# Tuning an antibody against an HPr domain-containing protein

The surface covered by this antibody Fv lay mostly on the helices of its target, an HPr domain-containing protein from Paenibacillaceae, and extended onto the C-terminal tail. All structures and binding effects described here were computed, not measured.

Target sequence: MRVHQFTVQSNLDRAHLLRIANEASRFASDIRVSFGPDTNRREVDVKSLLGMMLTIIPANTEICLTTRGKDELEALEYVQSLFEQIIIAPSM

Starting antibody: VH: EVQLVQSGAEVKKPGASVKVSCKASGYTFTYYLIHWVRQAPGQGLEWIGGISPFTGNAKYRQKFQGRVTMTADTSTSTVYMELSSLRSEDTAVYYCARAYLGLVNGRVTFPLDVWGQGTLVTVSS VL: DVQVTQSPSSLSASVGDRVTITCRSSQSLQDRRRRNSLSWYLHKPGKAPQLLIYEISNRASGVPDRFSGSGSGTDFTLTISSLQPEDFATYYCMQADIVTATFGQGTKVEIK

Backbone model:
Amino acid sequence: MRVHQFTVQSNLDRAHLLRIANEASRFASDIRVSFGPDTNRREVDVKSLLGMMLTIIPANTEICLTTRGKDELEALEYVQSLFEQIIIAPSM
Amino acid sequence: EVQLVQSGAEVKKPGASVKVSCKASGYTFTYYLIHWVRQAPGQGLEWIGGISPFTGNAKYRQKFQGRVTMTADTSTSTVYMELSSLRSEDTAVYYCARAYLGLVNGRVTFPLDVWGQGTLVTVSS
Amino acid sequence: DVQVTQSPSSLSASVGDRVTITCRSSQSLQDRRRRNSLSWYLHKPGKAPQLLIYEISNRASGVPDRFSGSGSGTDFTLTISSLQPEDFATYYCMQADIVTATFGQGTKVEIK
Repeated sequence: MRVHQFTVQSNLDRAHLLRIANEASRFASDIRVSFGPDTNRREVDVKSLLGMMLTIIPANTEICLTTRGKDELEALEYVQSLFEQIIIAPSM
Repeated sequence: EVQLVQSGAEVKKPGASVKVSCKASGYTFTYYLIHWVRQAPGQGLEWIGGISPFTGNAKYRQKFQGRVTMTADTSTSTVYMELSSLRSEDTAVYYCARAYLGLVNGRVTFPLDVWGQGTLVTVSS
Repeated sequence: DVQVTQSPSSLSASVGDRVTITCRSSQSLQDRRRRNSLSWYLHKPGKAPQLLIYEISNRASGVPDRFSGSGSGTDFTLTISSLQPEDFATYYCMQADIVTATFGQGTKVEIK
């Protein structure tokens, strides 16, 4: 299992999440994002178009991306890069 | 068709600022980074910086830090690059380019797949 | 900062010649903790740069098969197997991560 945590700087809207879901479908691995307070943690299957379409991730939310499967490294790197290409950390 | 269309040529005096626009069409504007690259006469390509149109956050080459500002307007699908305190050595053609995210043999890749037509900025007394 | 060095700075060759341009990066692309990529660009006077090769060896759409890329680690090569008159241009390698890029200084190819 591979894990990466990052913080979104802006609200992720439905169109961006659907793009990510579509791109993630090329991998055999199980790909999940989780977020929210420990008392009400949400988990979404990134490959689920319906799940991603119904998901709202507010700005300043910490996201945990997890991948599990035979291509888990490649899946993490690509999906992480999809998120990072959309979200650049602020310059110091 | 994916296109980046830049604003027209500019003539500026030393110490002024210039703001170049780059309007994107044919793809979802907020999905991809936009980089800015320049070429001064007789010189090679020089990366200036890149911006996320989604967040509005940018990273700049250290040489330009403090003189360059990149912004994005999602309502018009346009990015801007502003360079201040212009000097004669800032005379160049300025390009915007889209950074594509690809996957080849299990490796991610970041080519600049689509380029604007270029904007000549001339800085002269 | 990543440094990218091309060789030669310029060359002259005849139509039909095999041309080789080299690119050396200060950071290895084999380091899997660094998500860096290498690409090649063609730039003709009065035109925008054009993507030629991405991820070391993959031709962009519409690029003739006389162009090929190879290399690994820190050392990379662009080869033109049979130089054509339209190949007069300056060629650049570029190393990039997700948010930054570094160009080599360029190689000007002149046709005799």

Residues are numbered sequentially along each chain, not by an antibody scheme. Each trial made one or more swaps in the working design, the best variant up to that point.

## Trial 1: heavy-chain G106M

Introducing heavy-chain G106M lowered predicted binding, so the start remained the working design. This CDR-H3 glycine had only grazed target E74 and E77. The variant could not be placed reliably on the target, but the loop may have needed glycine's flexibility or small size.

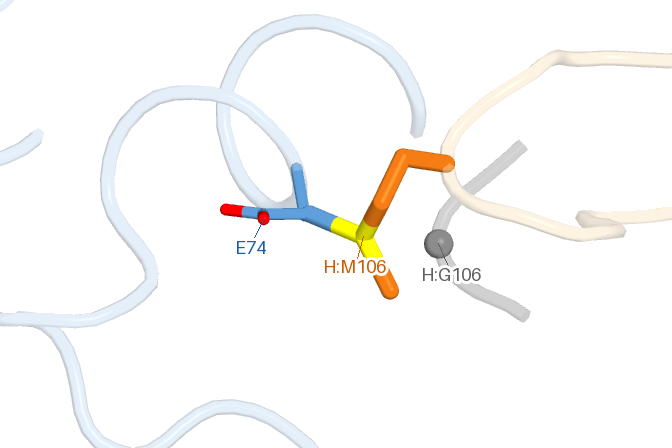
Heavy-chain G106M near target E74, with the old side chain in gray, the new in orange and target residues in blue. The close-ups each come from a single predicted structure, whose polar contacts are dashed; only those that persist from model to model count as bonds in the text.

## Trial 2: light-chain I98A

Light-chain I98A produced far tighter predicted binding than the working design and was kept. The CDR-L3 isoleucine had rested against target E84 and Q85, whereas alanine met target S81 and hydrogen-bonded to Q85 through its own backbone. Heavy-chain T55 also gained a hydrogen bond to the target I86 backbone, and heavy-chain F110 reached S81. Removing branched bulk probably let the antibody settle closer to the helix.

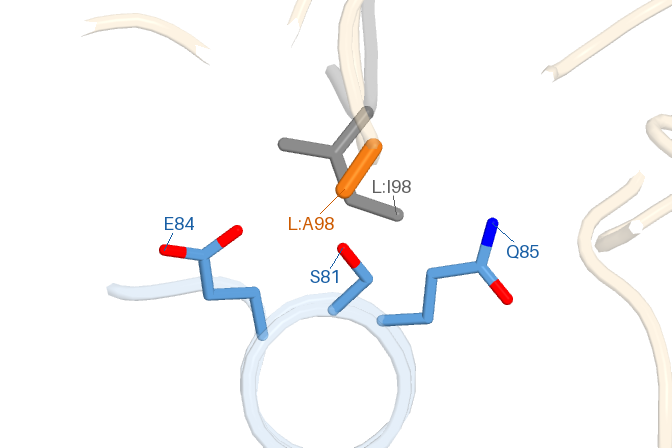
Light-chain I98A with target S81, E84 and Q85.

## Trial 3: heavy-chain Y32H + A99F + L101M

The modelled complex with heavy-chain Y32H + A99F + L101M was tighter, and this variant became the working design. Neither residue at position 32 made a lasting contact, while F99, unlike alanine, brushed target Q85. In CDR-H3, the flexible M101 retained leucine's contacts with target Y78, S81 and L82 and added Q85.

Among other shifts, heavy-chain R107 gained a salt bridge to target E77, and heavy-chain S52 lost its hydrogen bond to the target I86 backbone. No single swap could be credited.

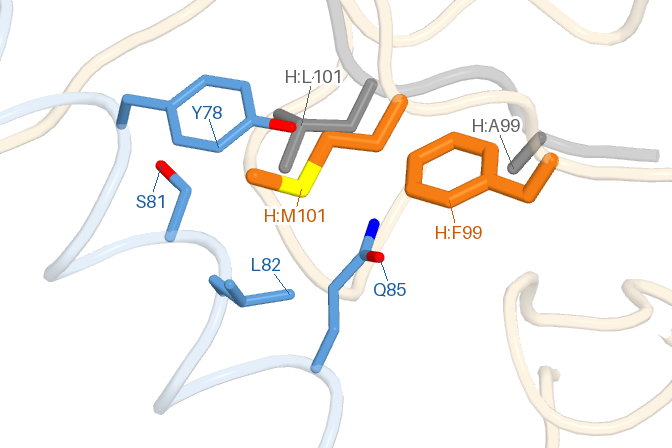
Heavy-chain L101M + A99F with target Y78, S81, L82 and Q85.

## Trial 4: heavy-chain N57A

After heavy-chain N57A, predicted affinity was about the same, and the working design kept asparagine. Alanine gave up this CDR-H2 position's hydrogen bond to the target I87 backbone but still lay against I88. That bond was perhaps worth little, or was offset by new packing between heavy-chain R107 and target E77.

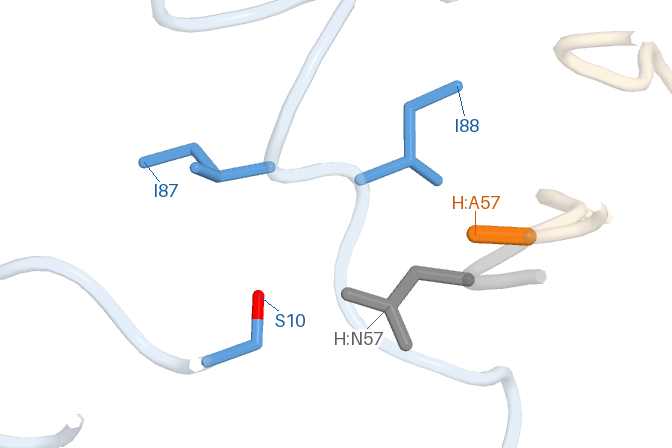
Heavy-chain N57A with target S10, I87 and I88.

## Trial 5: heavy-chain Y31D

By the model's reckoning, heavy-chain Y31D made a stronger binder, and it was carried forward. This CDR-H1 position lost tyrosine's packing against target R19 but kept its backbone hydrogen bond to that residue. Heavy-chain N57 gained a hydrogen bond to the target I86 backbone. Aspartate's negative charge may have suited the nearby arginine, although no salt bridge appeared.

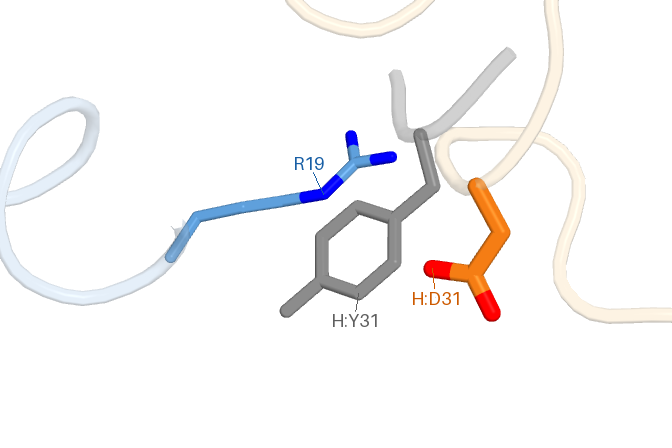
Heavy-chain Y31D beside target R19.

## Trial 6: heavy-chain F99W

Introducing heavy-chain F99W sharply lowered predicted binding, so phenylalanine stayed. Both rings only skimmed target Q85, but contacts elsewhere with target R26, E84 and I87 were lost, while one with F27 formed. The larger ring may have displaced neighbouring loops.

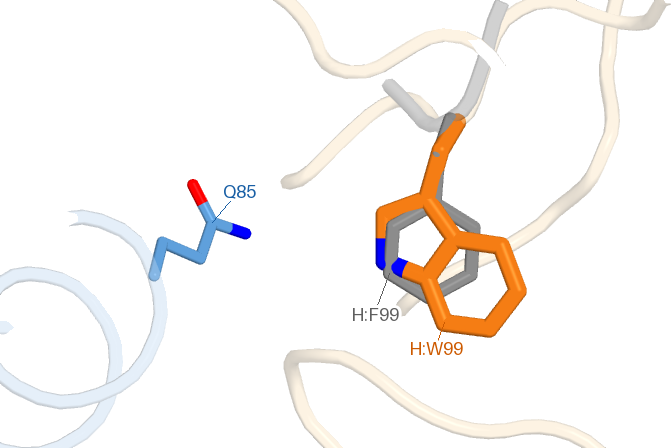
Heavy-chain F99W beside target Q85.

## Trial 7: heavy-chain K59L + V108D + light-chain R35L

Heavy-chain K59L + V108D + light-chain R35L produced much looser predicted binding, and the set was dropped. In the working design, K59 hydrogen-bonded to the target A89 backbone, V108 lay against target E77 and Y78, and R35 also touched E77. No dependable structure emerged, but adding a negative charge and removing a positive one beside that glutamate was plausibly costly.

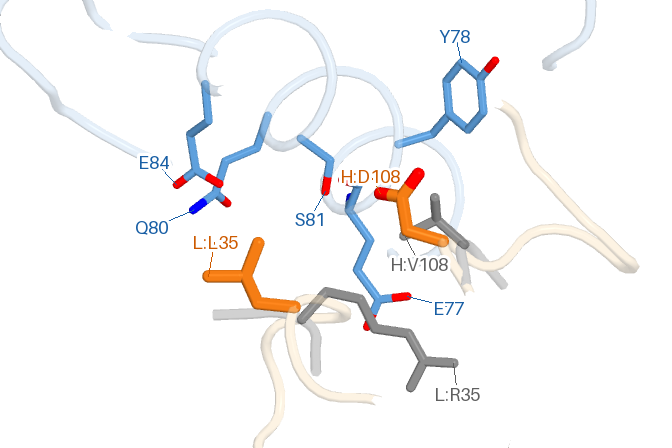
Heavy-chain V108D + light-chain R35L, laid onto the earlier design's pose, with target E77, Y78, Q80, S81 and E84.

## Trial 8: heavy-chain D31Y + R107L + light-chain R35K

With heavy-chain D31Y + R107L + light-chain R35K, the modelled complex held far less tightly, and the working design stood. Y31 again packed against target R19, but L107 lost the salt bridge to target E77, and K35 made only glancing contact with E77 and S81. Undoing trial 5 probably contributed, as may the looser grip on E77.

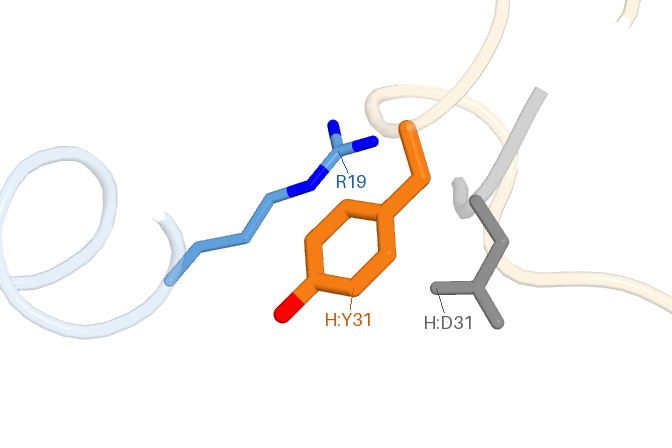
Heavy-chain D31Y beside target R19.

## Trial 9: heavy-chain D31E + N57D + F110S

Following heavy-chain D31E + N57D + F110S, predicted affinity fell steeply, and none was kept. Previously, D31 had hydrogen-bonded to target R19, N57 had bonded to the backbone of target I86 and I87, and F110 had covered target S81. Aspartate lacks asparagine's hydrogen-bond donor and serine lacks phenylalanine's bulk, but without a trustworthy structure the cause remained open.

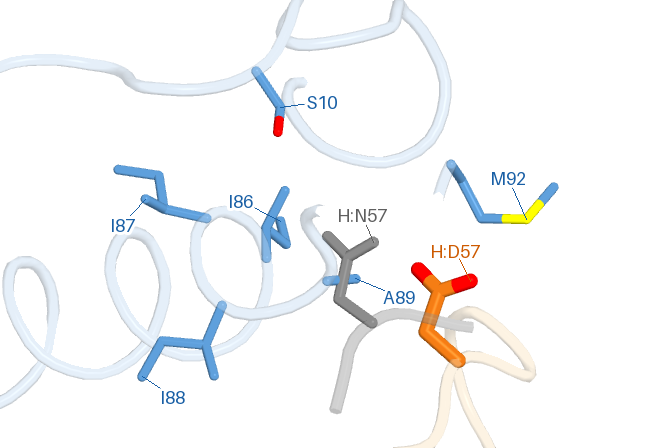
Heavy-chain N57D with target S10, I86, I87, I88, A89 and M92.

## Trial 10: heavy-chain L33P + light-chain A98I + T100S

The model judged heavy-chain L33P + light-chain A98I + T100S a far weaker binder, so it was set aside. L33 had touched target Q85, A98 had engaged target S81, E84 and Q85, and T100 had no regular partner. The variant's placement was uncertain. Reversing trial 2 was a likely cost, and proline may also have distorted CDR-H1.

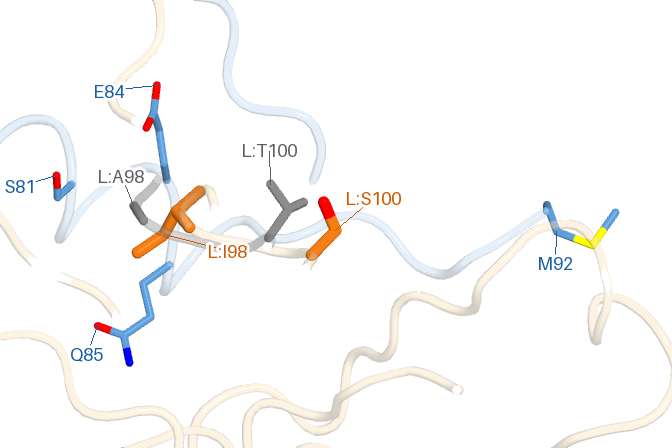
Light-chain A98I + T100S with target S81, E84, Q85 and M92.

## Trial 11: light-chain T100M

Introducing light-chain T100M left predicted binding essentially intact, and threonine was retained. Neither side chain contacted the target consistently, which probably explained the tolerance.

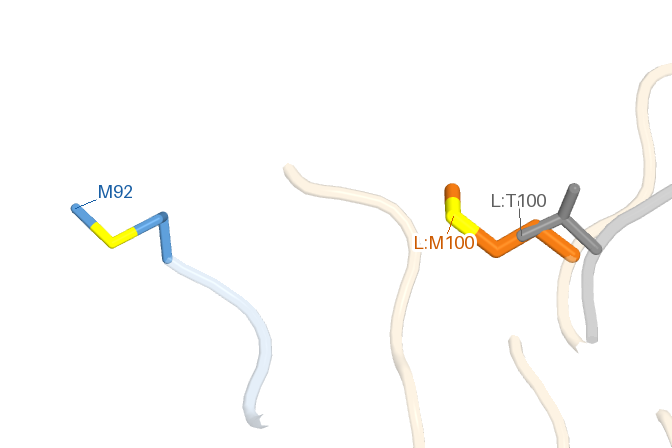
Light-chain T100M with target M92.

## Trial 12: light-chain V99S

Light-chain V99S produced looser predicted binding than the working design and was discarded. The CDR-L3 valine had nestled against target E84 and Q85. Serine kept the E84 contact and added a hydrogen bond to it, but lost Q85. Polar groups must shed water to pair, so the new bond may not have repaid the lost packing.

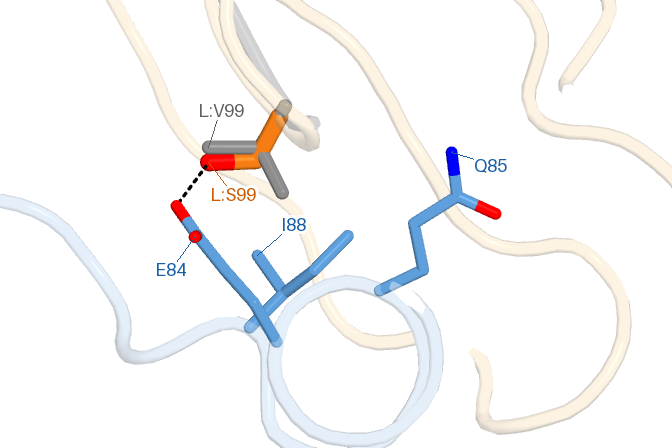
Light-chain V99S with target E84, Q85 and I88.

## Trial 13: heavy-chain L33I + S52H + light-chain V99I

The complex with heavy-chain L33I + S52H + light-chain V99I was predicted to be less tight, leaving the working design unchanged. I33 still met target Q85, and H52 pressed against it where serine had hardly reached. I99 kept target E84 but traded Q85 for I88. Heavy-chain N57 exchanged its hydrogen bonds to the target I86 and I87 backbone for one to I88, suggesting that the swaps together shifted the fit along the tail.

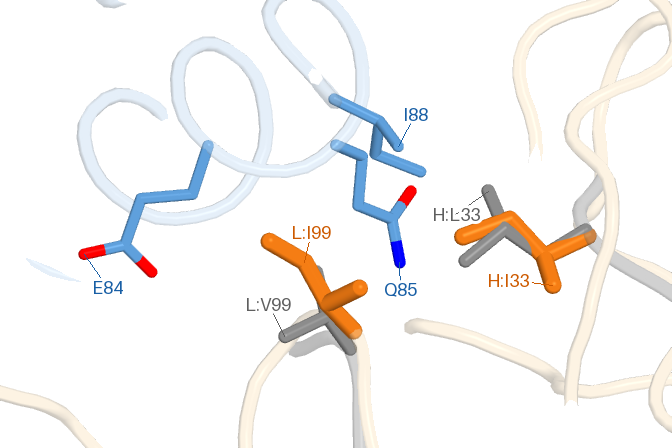
Light-chain V99I + heavy-chain L33I with target E84, Q85 and I88.

## Trial 14: light-chain V99N

With light-chain V99N, computed affinity decreased, so valine stayed. Asparagine hydrogen-bonded to the target E84 backbone and touched I88, replacing valine's packing against E84 and Q85. New polar contacts elsewhere with target E77 apparently did not compensate. Like serine and isoleucine here, asparagine lost Q85, hinting that this contact mattered.

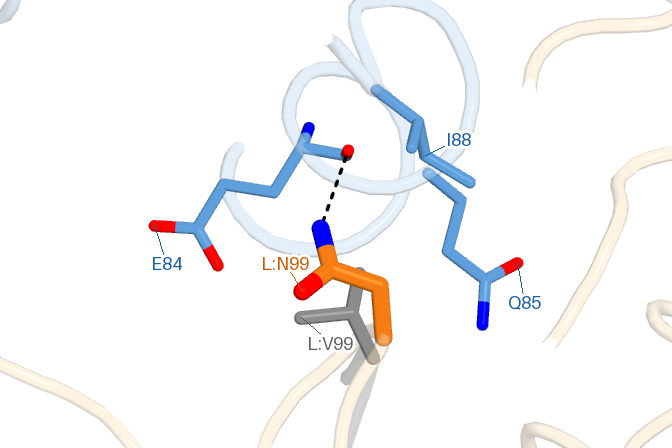
Light-chain V99N with target E84, Q85 and I88.

## Trial 15: heavy-chain T55Y

By the model's estimate, heavy-chain T55Y made a much weaker binder, and it was rejected. Tyrosine still touched target I86 and reached H16, but lost threonine's hydrogen bond to the I86 backbone. Neighbouring heavy-chain F54 also lost contact with I86, so the ring probably disrupted a close CDR-H2 fit.

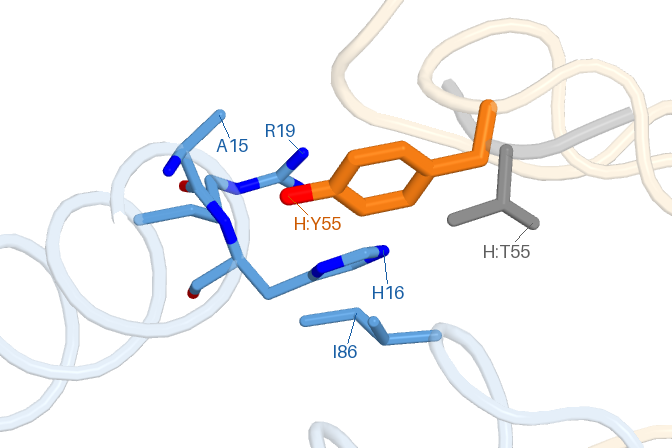
Heavy-chain T55Y with target A15, H16, R19 and I86.

## Trial 16: heavy-chain K59L

Introducing heavy-chain K59L left predicted binding about the same, and lysine remained. Packing against target P90 replaced the hydrogen bond to the target A89 backbone, apparently an even trade. This suggested that the loss in trial 7 involved one or both of the other swaps.

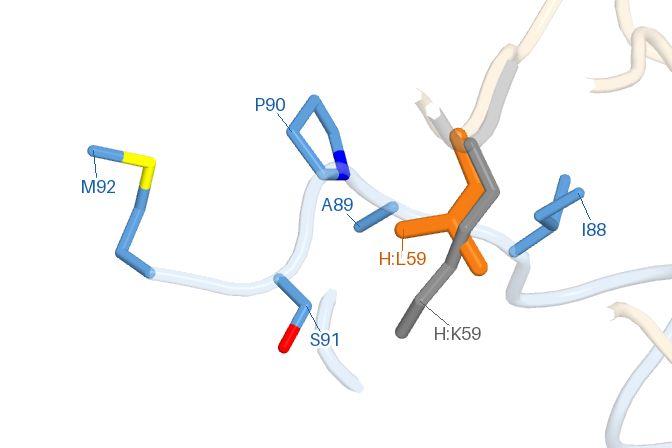
Heavy-chain K59L with target I88, A89, P90, S91 and M92.

## Trial 17: light-chain R35F

Light-chain R35F produced far looser predicted binding than the working design and was not adopted. Like the CDR-L1 arginine, phenylalanine lay against target E77, and it added Q80. However, heavy-chain N57 lost both hydrogen bonds to the target's tail, and light-chain R33 lost its backbone bond to Q80. A rigid, uncharged ring probably suited this acidic region poorly.

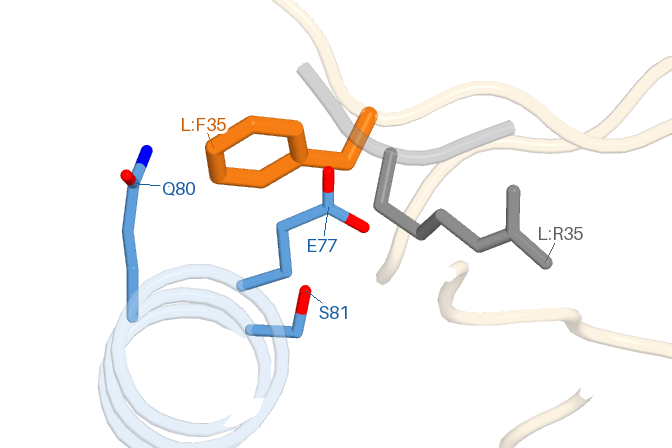
Light-chain R35F with target E77, Q80 and S81.

## The final design

The overall best was the working design from trial 5, carrying heavy-chain Y31D + Y32H + A99F + L101M and light-chain I98A. It was predicted to bind far better than the start.

Final antibody: VH: EVQLVQSGAEVKKPGASVKVSCKASGYTFTDHLIHWVRQAPGQGLEWIGGISPFTGNAKYRQKFQGRVTMTADTSTSTVYMELSSLRSEDTAVYYCARFYMGLVNGRVTFPLDVWGQGTLVTVSS VL: DVQVTQSPSSLSASVGDRVTITCRSSQSLQDRRRRNSLSWYLHKPGKAPQLLIYEISNRASGVPDRFSGSGSGTDFTLTISSLQPEDFATYYCMQADAVTATFGQGTKVEIK

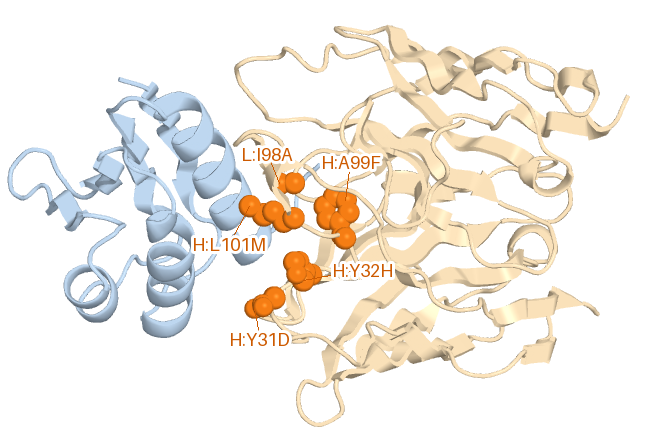
The whole final complex, with the target in pale blue, the antibody in pale orange and side chains that differ from the start as orange spheres.

## What this target wants from a binder

The predictions favored a close fit along the target helix from E77 to I87. On the light chain, that meant a small alanine at 98 and a compact, nonpolar valine at 99. On the heavy chain, hydrophobic L33, M101, L103, V108 and F110 covered the helix, although none was tested alone. Small, polar heavy-chain T55 held the target I86 backbone beside the aromatic heavy-chain F54.

The predictions also appeared to favor complementary charge: heavy-chain R107 and light-chain R35 near target E77, and heavy-chain D31 near target R19. Heavy-chain N57A and K59L and light-chain T100M were tolerated without benefit.

The swaps to avoid were those adding bulk at heavy-chain 55, 106 or light-chain 98, enlarging heavy-chain F99 to tryptophan, putting polar side chains at light-chain 99, or placing a ring at light-chain 35. An extra contact was no guarantee of better predicted binding when it disturbed the existing fit.